The starting design was a 74-residue minibinder directed at RNA polymerase sigma-E factor from Actinomycetes. All structures and binding effects described here were predicted by computation, and none was measured.

Target sequence: MKEQGRESFEQWARTRQQALVRTAYLVTGDFHRAEDLVQEALVTVATRWDVLRDGNPDAWVRTVVYRGNVSWWRKHRREVTRAETPERPERPGGAGTPDGQAAALVRGGLADALLLLTQKQRAVLMLRFAEDLSVAEAADVLGVSTGTVKKQTSVALARLREVAPELRDLLEEVR

Starting binder sequence: MNEREKRAVDRIKNAKPGESFVFGELIYRRYKDYSTIYDRDIGRERKAPATADGKLKMILYLAMSIAWKRRLAQ

Predicted complex (target, then binder):
Amino acid sequence: MKEQGRESFEQWARTRQQALVRTAYLVTGDFHRAEDLVQEALVTVATRWDVLRDGNPDAWVRTVVYRGNVSWWRKHRREVTRAETPERPERPGGAGTPDGQAAALVRGGLADALLLLTQKQRAVLMLRFAEDLSVAEAADVLGVSTGTVKKQTSVALARLREVAPELRDLLEEVR
Amino acid sequence: MNEREKRAVDRIKNAKPGESFVFGELIYRRYKDYSTIYDRDIGRERKAPATADGKLKMILYLAMSIAWKRRLAQ
Repeated sequence: MKEQGRESFEQWARTRQQALVRTAYLVTGDFHRAEDLVQEALVTVATRWDVLRDGNPDAWVRTVVYRGNVSWWRKHRREVTRAETPERPERPGGAGTPDGQAAALVRGGLADALLLLTQKQRAVLMLRFAEDLSVAEAADVLGVSTGTVKKQTSVALARLREVAPELRDLLEEVR
Repeated sequence: MNEREKRAVDRIKNAKPGESFVFGELIYRRYKDYSTIYDRDIGRERKAPATADGKLKMILYLAMSIAWKRRLAQ
């Protein structure tokens, strides 16, 4: 019986790192924070690899990444509230102004429409629909109440209807 | 502009059972009452019912994949 026949942590991590960073990017909206979260999560998995290798390390690491983002999100939300409202959301698309947002909408297609959403709007849509999390699960990841997730989802869908007109018919059926 | 993206969205909205297409690393397939996206970048399959909610899930997954690929191209 030898450990050489089992998937090593390094092999598992190498094949999952891109997916983990992409998942973390979905929830943070920030590549550097996504890399930091994944590094911290991988350290956690590495220290527990002998236990996790025979279980479900993919589910475990996703939970660690989401839990790490909850901590980051609560720090960021507190700082934004203290610092006032002017930049509370991430600026969409780099256009920066309402006029720039409208111009980006007309030109950009669906992926650019997502960049016109605020970080919170994009995160809640990605968690609820792309990751298929429940309201309660998304609330845990975002560090807010379920009522807040429901409200943010409604606001995000309304904004998506405005910035992604190709989805308007579909979004009317969802609501 | 992104006509390729618009066509992919339209295909998800209007797909009939038996239809499939490839968009980058994503393989979309429509079955009778549901659809799937196999994501070759992460080796995972997503499944959603053929309802408005399910179609929205698939379209947002496509959008996320596009946004991620654009970030990598920077």

The binder lay against the target mainly through its second helix. Leu56, Ile59, Leu60 and Ala63 on that helix met a hydrophobic surface that included the target's Leu110, Leu114, Phe129, Leu167 and Leu171. Farther along, the binder's Met64, Trp68 and Arg71 reached the target helix bearing Arg22, Tyr25 and Leu26. Salt bridges joined the binder's Asp39, Lys57 and Arg70 to the target's Arg22, Asp132 and Asp112, respectively.

Each candidate was made by mutating the baseline, the best binder up to that point, and was judged against it.

## Candidate 1: Ile42Gln

Ile42, in a binder loop, rested against the target's Ala19. Replacing it with glutamine was predicted to be neutral, and the baseline stood. Gln42 kept that contact, hydrogen-bonded to the Ala19 backbone and reached the target's Arg22. The new bond may only have repaid the cost of taking a polar amide out of water.

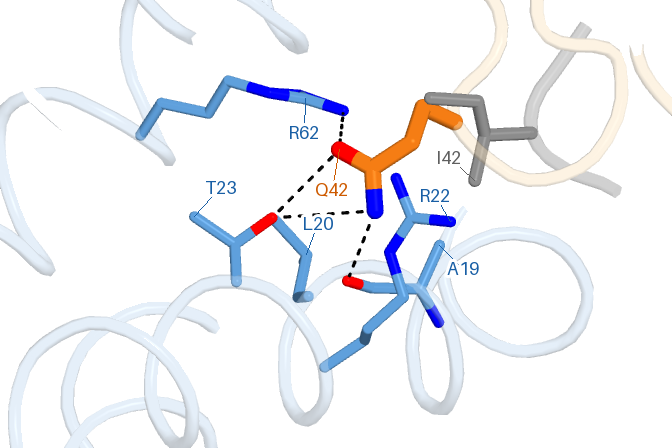
Ile42Gln near target Ala19, Arg22 and Thr23, with the old side chain in gray, the new one in orange and target residues in blue. These views use one predicted model apiece and draw its polar contacts as dashes; the text counts only contacts that most of the models share.

## Candidate 2: Ala63Phe, Arg70Asn and Leu72Thr

In the second helix, Ala63 touched the target's Leu110 and Leu114, Arg70 paired with its Asp112, and Leu72 grazed its Gln18. The triple mutant came out behind in the prediction. Phe63 exchanged Leu114 for the target's Leu167, while Asn70 and Thr72 found no lasting partners. Crowding by the ring or loss of the salt bridge could have been responsible, but the effects could not be separated.

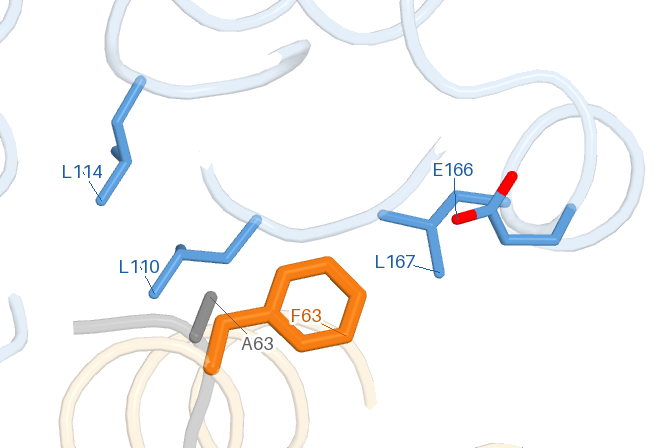
Ala63Phe with target Leu110, Leu114, Glu166 and Leu167.

## Candidate 3: Asp41Glu, Met64Glu and Ser65Tyr

The loop residue Asp41 brushed the target's Gln18. On the second helix, Met64 lay against target Arg22, Leu26 and Met126, and Ser65 had marginal contact with Arg22. Together the mutations were predicted to boost binding, and this candidate became the baseline.

Glu41 and Glu64 both formed salt bridges with Arg22, and Tyr65 leaned against it. Surrounding the arginine with acids and an aromatic ring plausibly outweighed placing Glu64 near the target's Glu131, although no one mutation could be credited.

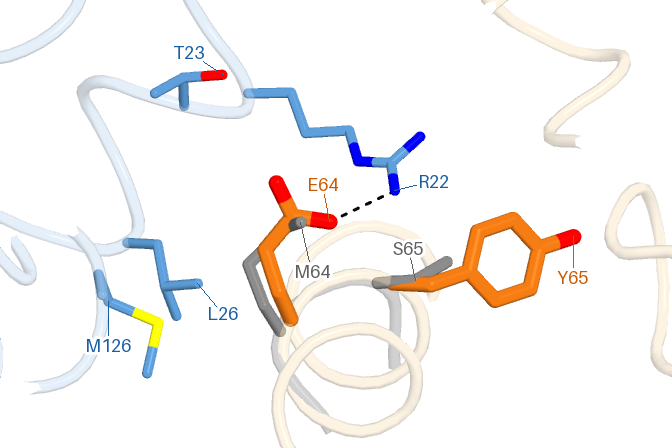
Met64Glu and Ser65Tyr with target Arg22, Thr23, Leu26 and Met126.

## Candidate 4: Ile42Leu

Ile42, still beside the target's Ala19, was changed to its isomer leucine. The prediction was essentially level, so isoleucine stayed. Leu42 touched both Ala19 and Arg22 of the target, while the binder's Glu64 lost its close packing with Arg22. Small gains and losses may have cancelled.

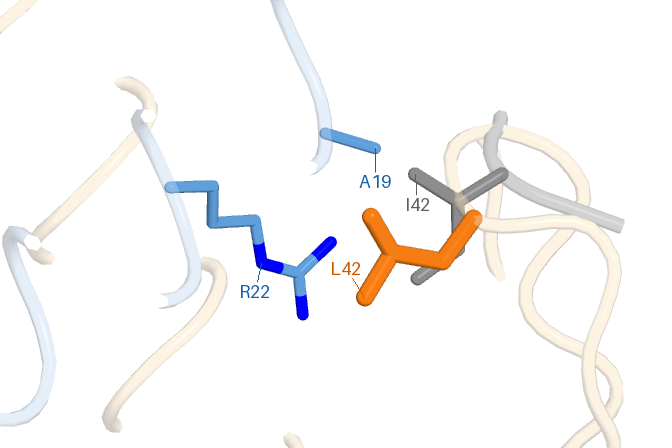
Ile42Leu beside target Ala19 and Arg22.

## Candidate 5: Lys55Glu

Lys55, early in the second helix, lay against the target's Leu170. Reversing its charge was predicted to diminish binding. Glu55 still reached Leu170, though the binder's Glu64 no longer packed against target Arg22. Electrostatics offered a likely reason: this stretch of the target carries Glu166, Asp169 and Glu173, making it a poor neighbour for another acid.

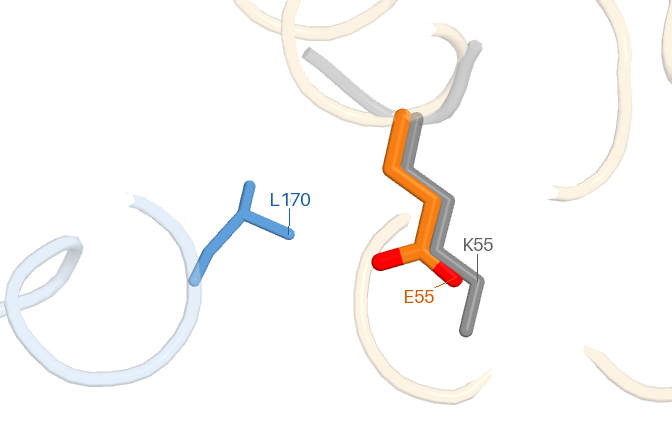
Lys55Glu beside target Leu170.

## Candidate 6: Leu56Asn

The next helical residue, Leu56, nestled among the target's Phe129, Leu171 and Val174. Asparagine here was predicted to be strongly deleterious. The binder could no longer be placed reliably, so no new contacts could be assigned. A shorter, polar side chain would presumably have underfilled this greasy site and left its amide without hydrogen-bond partners.

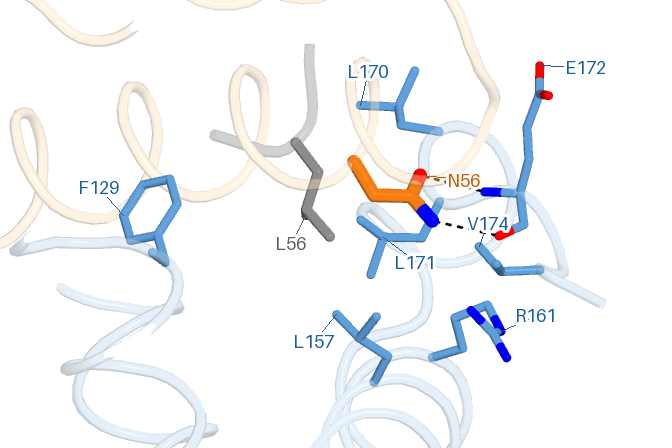
Leu56Asn amid target residues including Phe129, Leu170, Leu171 and Val174.

## Candidate 7: Ala52Gly, Arg71Glu and Gln74Asn

Near opposite ends of the second helix, Ala52 touched the target's Glu173 and Arg71 lay across its Tyr25 and Phe31. The terminal Gln74 had no regular partner. This combination fell behind the baseline in the prediction.

Gly52 scarcely reached Glu173, Glu71 retained both aromatic contacts, and Asn74 remained free. Glycine tends to weaken helices, and glutamate lacks a cation's attraction to aromatic faces, so either might have contributed.

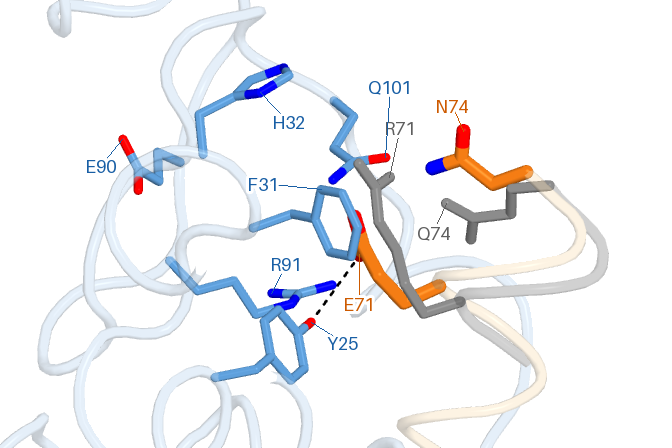
Arg71Glu and Gln74Asn with nearby target residues, including Tyr25, Phe31 and His32.

## Candidate 8: Ala63Asn

Ala63, which touched the target's Leu110 in this baseline, was mutated alone to asparagine. The change was predicted to be deleterious. Asn63 kept Leu110 and hydrogen-bonded to the backbone of target Ala111, but the salt bridge from binder Glu64 to target Arg22 disappeared. As with phenylalanine in candidate 2, a larger side chain may have disturbed a helix that needed to sit close to the target.

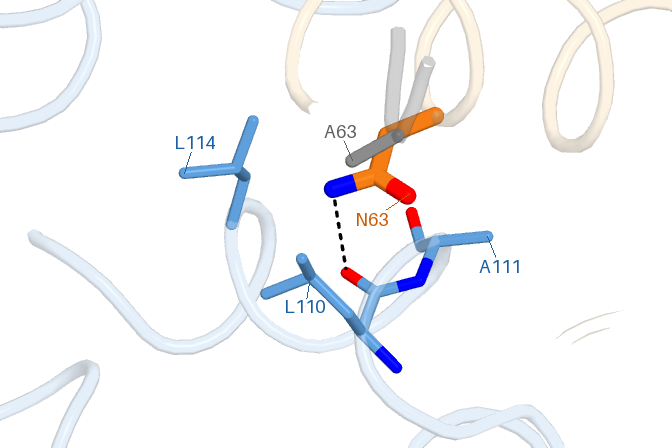
Ala63Asn with target Leu110, Ala111 and Leu114.

## Candidate 9: Leu60Val

From the middle of the second helix, Leu60 reached the target's Leu114, Met126 and Phe129. Shortening it to valine was predicted to diminish binding. Of those partners, Val60 retained only Phe129. Hydrophobicity alone was apparently insufficient, since valine lacked the reach to span the site and is also less comfortable in a helix.

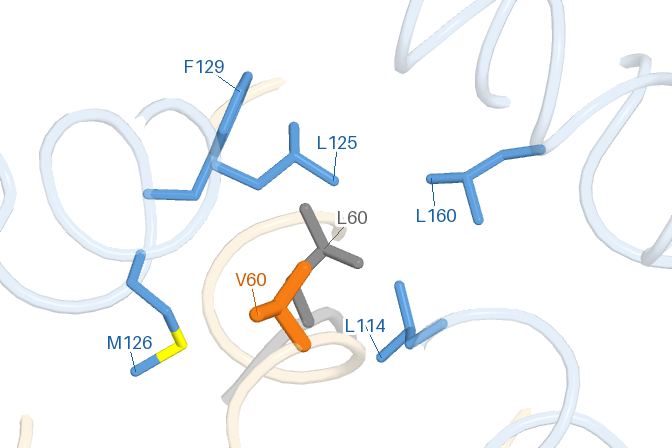
Leu60Val facing target Leu114, Leu125, Met126, Phe129 and Leu160.

## Candidate 10: Arg40Pro

Arg40 sat in a binder loop without any persistent target contact. With proline in its place, the candidate came out ahead in the prediction and was adopted as the baseline.

Pro40 did not engage the target either. Elsewhere, the binder's Met1 formed a backbone hydrogen bond with target Gly108 and settled against Leu110 and Glu166, while other contacts lapsed, including binder Leu60 with target Phe129. Proline may have stiffened the loop, or removing a positive charge near target Arg22 may have helped; the contacts did not establish a cause.

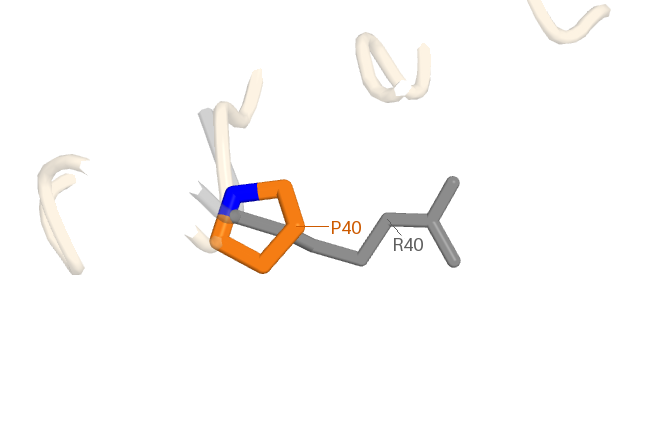
Arg40Pro, with the old binder overlaid on the new pose and no target residue near enough to show.

## Candidate 11: Ile42Leu with Pro40 present

Leucine again replaced Ile42, the neighbour of the target's Ala19, now in the proline-containing loop. This time the candidate came out far behind in the prediction.

Leu42 touched Ala19 and Arg22, just as in candidate 4, so its own contacts did not explain the difference. However, the binder's Met1 lost the contacts it had just acquired, while Leu60 regained target Phe129. The mutation may have undone the arrangement that accompanied Pro40, a reminder that tolerance of a substitution can depend on the surrounding sequence.

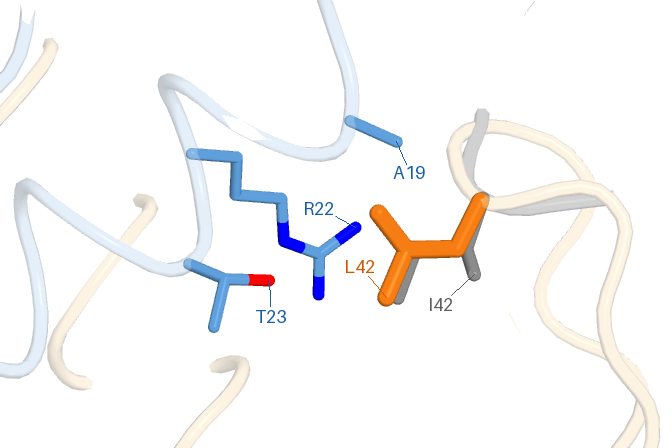
Ile42Leu near target Ala19, Arg22 and Thr23, with the old binder overlaid on the new pose.

## Candidate 12: Met1His

The binder's Met1 made a backbone hydrogen bond with target Gly108 and lay against Gly109, Leu110 and Glu166. Histidine was predicted to diminish binding sharply. His1 had no stable hold on the target, and the salt bridge from binder Lys13 to target Asp169 also vanished. Methionine's flexible, nonpolar side chain probably secured the terminus in a way that a polar ring could not.

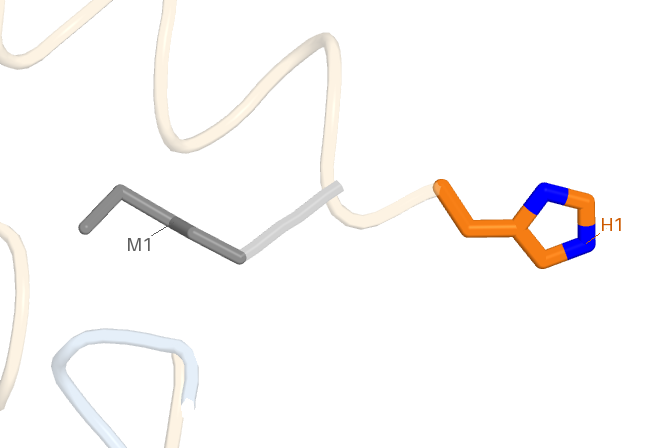
Met1His, with the old binder overlaid on the new pose and no target residue within drawing range.

## Candidate 13: Arg44Gln

Arg44, on the binder's fourth strand, pressed against the target's Arg16, bringing like charges together. Glutamine was predicted to be beneficial and was carried into the baseline. Gln44 hydrogen-bonded to the backbone of target Thr15, and the binder's Trp68 gained a hydrogen bond to target Gln18. The neutral amide probably relieved repulsion while still offering a polar interaction.

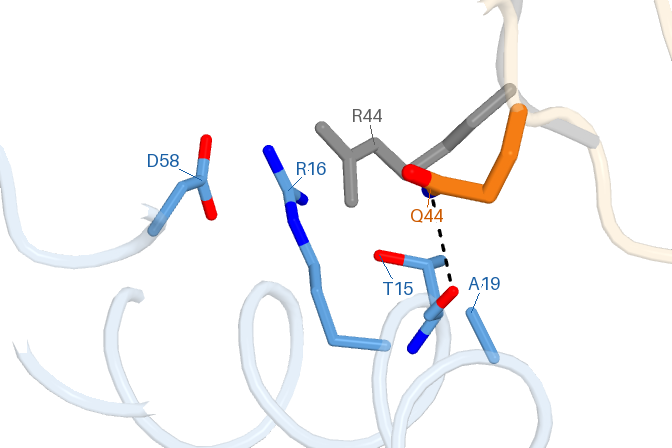
Arg44Gln with target Thr15, Arg16, Ala19 and Asp58.

## Candidate 14: Asp53Leu

Asp53, near the start of the second helix, touched the target's Phe129. Leucine there was predicted to be highly deleterious. Leu53 still met Phe129, but the binder lost the bond from Gln44 to target Thr15 and the contact from Ala52 to target Val174. These changes did not readily account for so large a drop. Aspartate may have stabilized the helix's amino end, where negative charge is generally favorable.

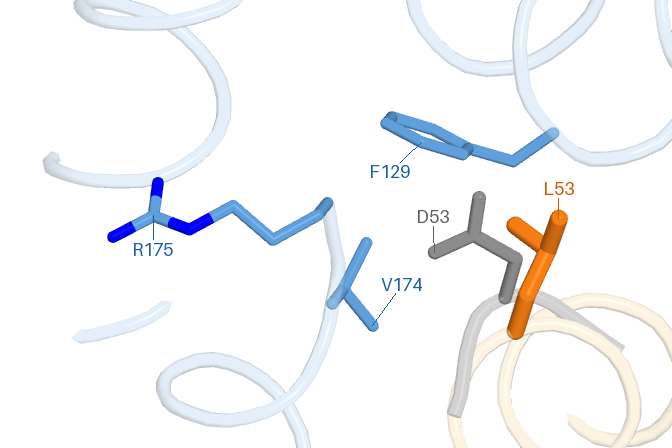
Asp53Leu beside target Phe129, Val174 and Arg175.

## Candidate 15: Glu5Gln, Arg46Tyr and Arg71Tyr

Glu5, in the first helix, touched the target's Gly109 and hydrogen-bonded to its Leu110 backbone. Arg46, on the fourth strand, sat near the like-charged target Arg62, and Arg71 lay across target Tyr25 and Phe31. The three mutations together came out behind in the prediction.

Gln5 formed backbone-directed hydrogen bonds along target Leu105 to Leu110. Tyr46 removed the charge clash but only skimmed target Ala19, and Tyr71 kept Phe31 while losing Tyr25. That loss may have mattered, though it was not tested alone.

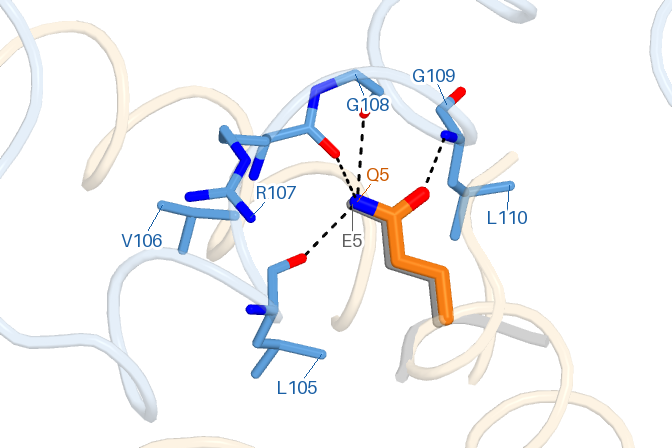
Glu5Gln beside target Leu105 through Leu110, with the old binder overlaid on the new pose.

## Candidate 16: Arg71Lys

Arg71, against the target's Tyr25 and Phe31, was next changed by itself to lysine. The predicted effect was neutral, and arginine was retained. Lys71 preserved both contacts, suggesting that either long, positive side chain could serve against these rings.

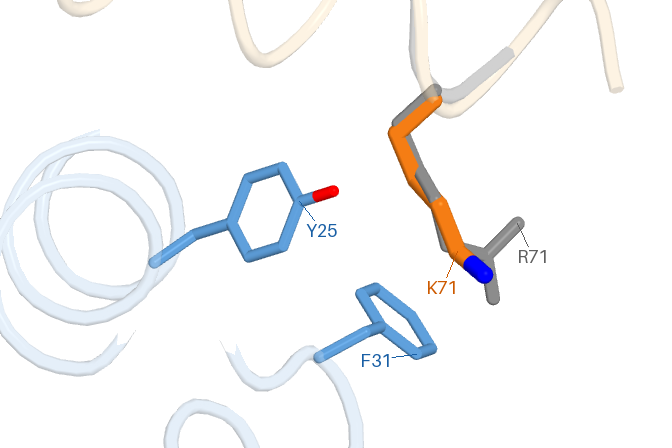
Arg71Lys against target Tyr25 and Phe31.

## Candidate 17: Glu41Asp, Tyr61Pro and Arg70Gln

Glu41 and Arg70 formed salt bridges with the target's Arg22 and Asp112, respectively, while Tyr61, midway along the second helix, had no consistent target contact. The combination was predicted to diminish binding severely, and no dependable bound arrangement emerged. Proline could have broken the main binding helix, while shortening the acid at 41 and neutralizing position 70 put both bridges at risk. The individual contributions remained unknown.

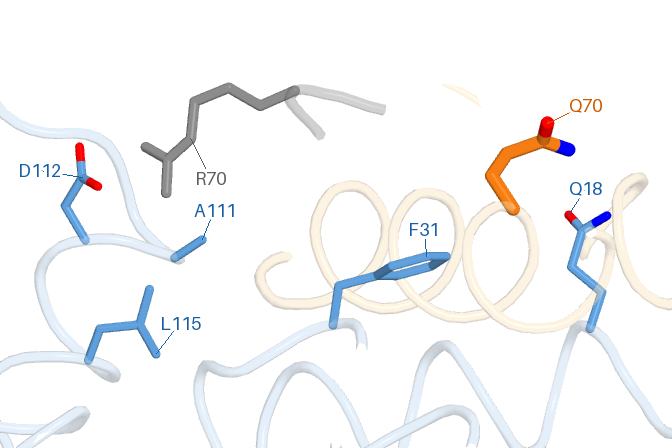
Arg70Gln near target Ala111, Asp112 and Leu115, with the variant overlaid on the earlier design's pose.

## The resulting design

Candidate 13 was the best overall, carrying Arg40Pro, Asp41Glu, Arg44Gln, Met64Glu and Ser65Tyr. It came out far ahead of the starting design in the prediction, with a confidently modelled interface.

Final binder sequence: MNEREKRAVDRIKNAKPGESFVFGELIYRRYKDYSTIYDPEIGQERKAPATADGKLKMILYLAEYIAWKRRLAQ

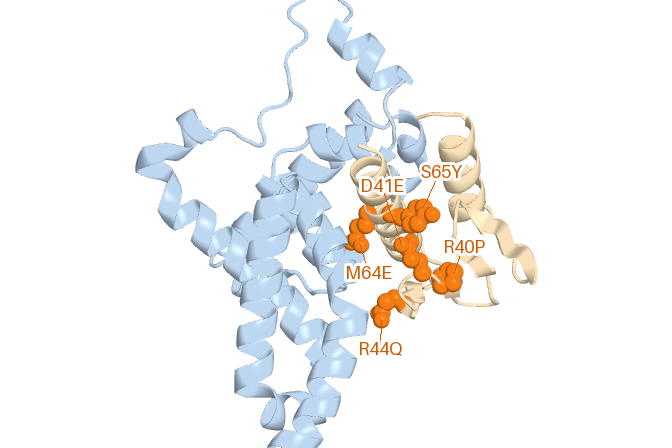
The whole final complex, with the target in pale blue, the binder in pale orange and side chains that differ from the start as orange spheres.

## What the predictions favored

The predictions favored an unbroken second helix, with leucines at binder positions 56 and 60 filling the hydrophobic surface around target Phe129 and a small alanine at 63 beside target Leu110. Methionine at binder position 1 appeared to anchor the terminus near that same leucine.

Around this core, charge mattered. The favored binder presented Asp39, Glu41 and Glu64 around the target's Arg22, although the last two were introduced together with Tyr65. It had neutral Gln44 near target Arg16, Lys55 toward the acidic stretch around target Leu170, and arginine or lysine at 71 against target Tyr25 and Phe31. Arg70 remained paired with target Asp112, though it was never mutated alone. Pro40 and Asp53 were preferred for less evident reasons.

The changes to avoid were a short polar residue at 56, a shorter side chain at 60, added bulk at 63, histidine at 1, an acid at 55, leucine at 53, leucine at 42 once Pro40 was present, and probably proline within the binding helix. New hydrogen bonds alone did not ensure better predicted binding; the gains came with the hydrophobic core intact and less like charge, or more opposite charge, near the target's arginines.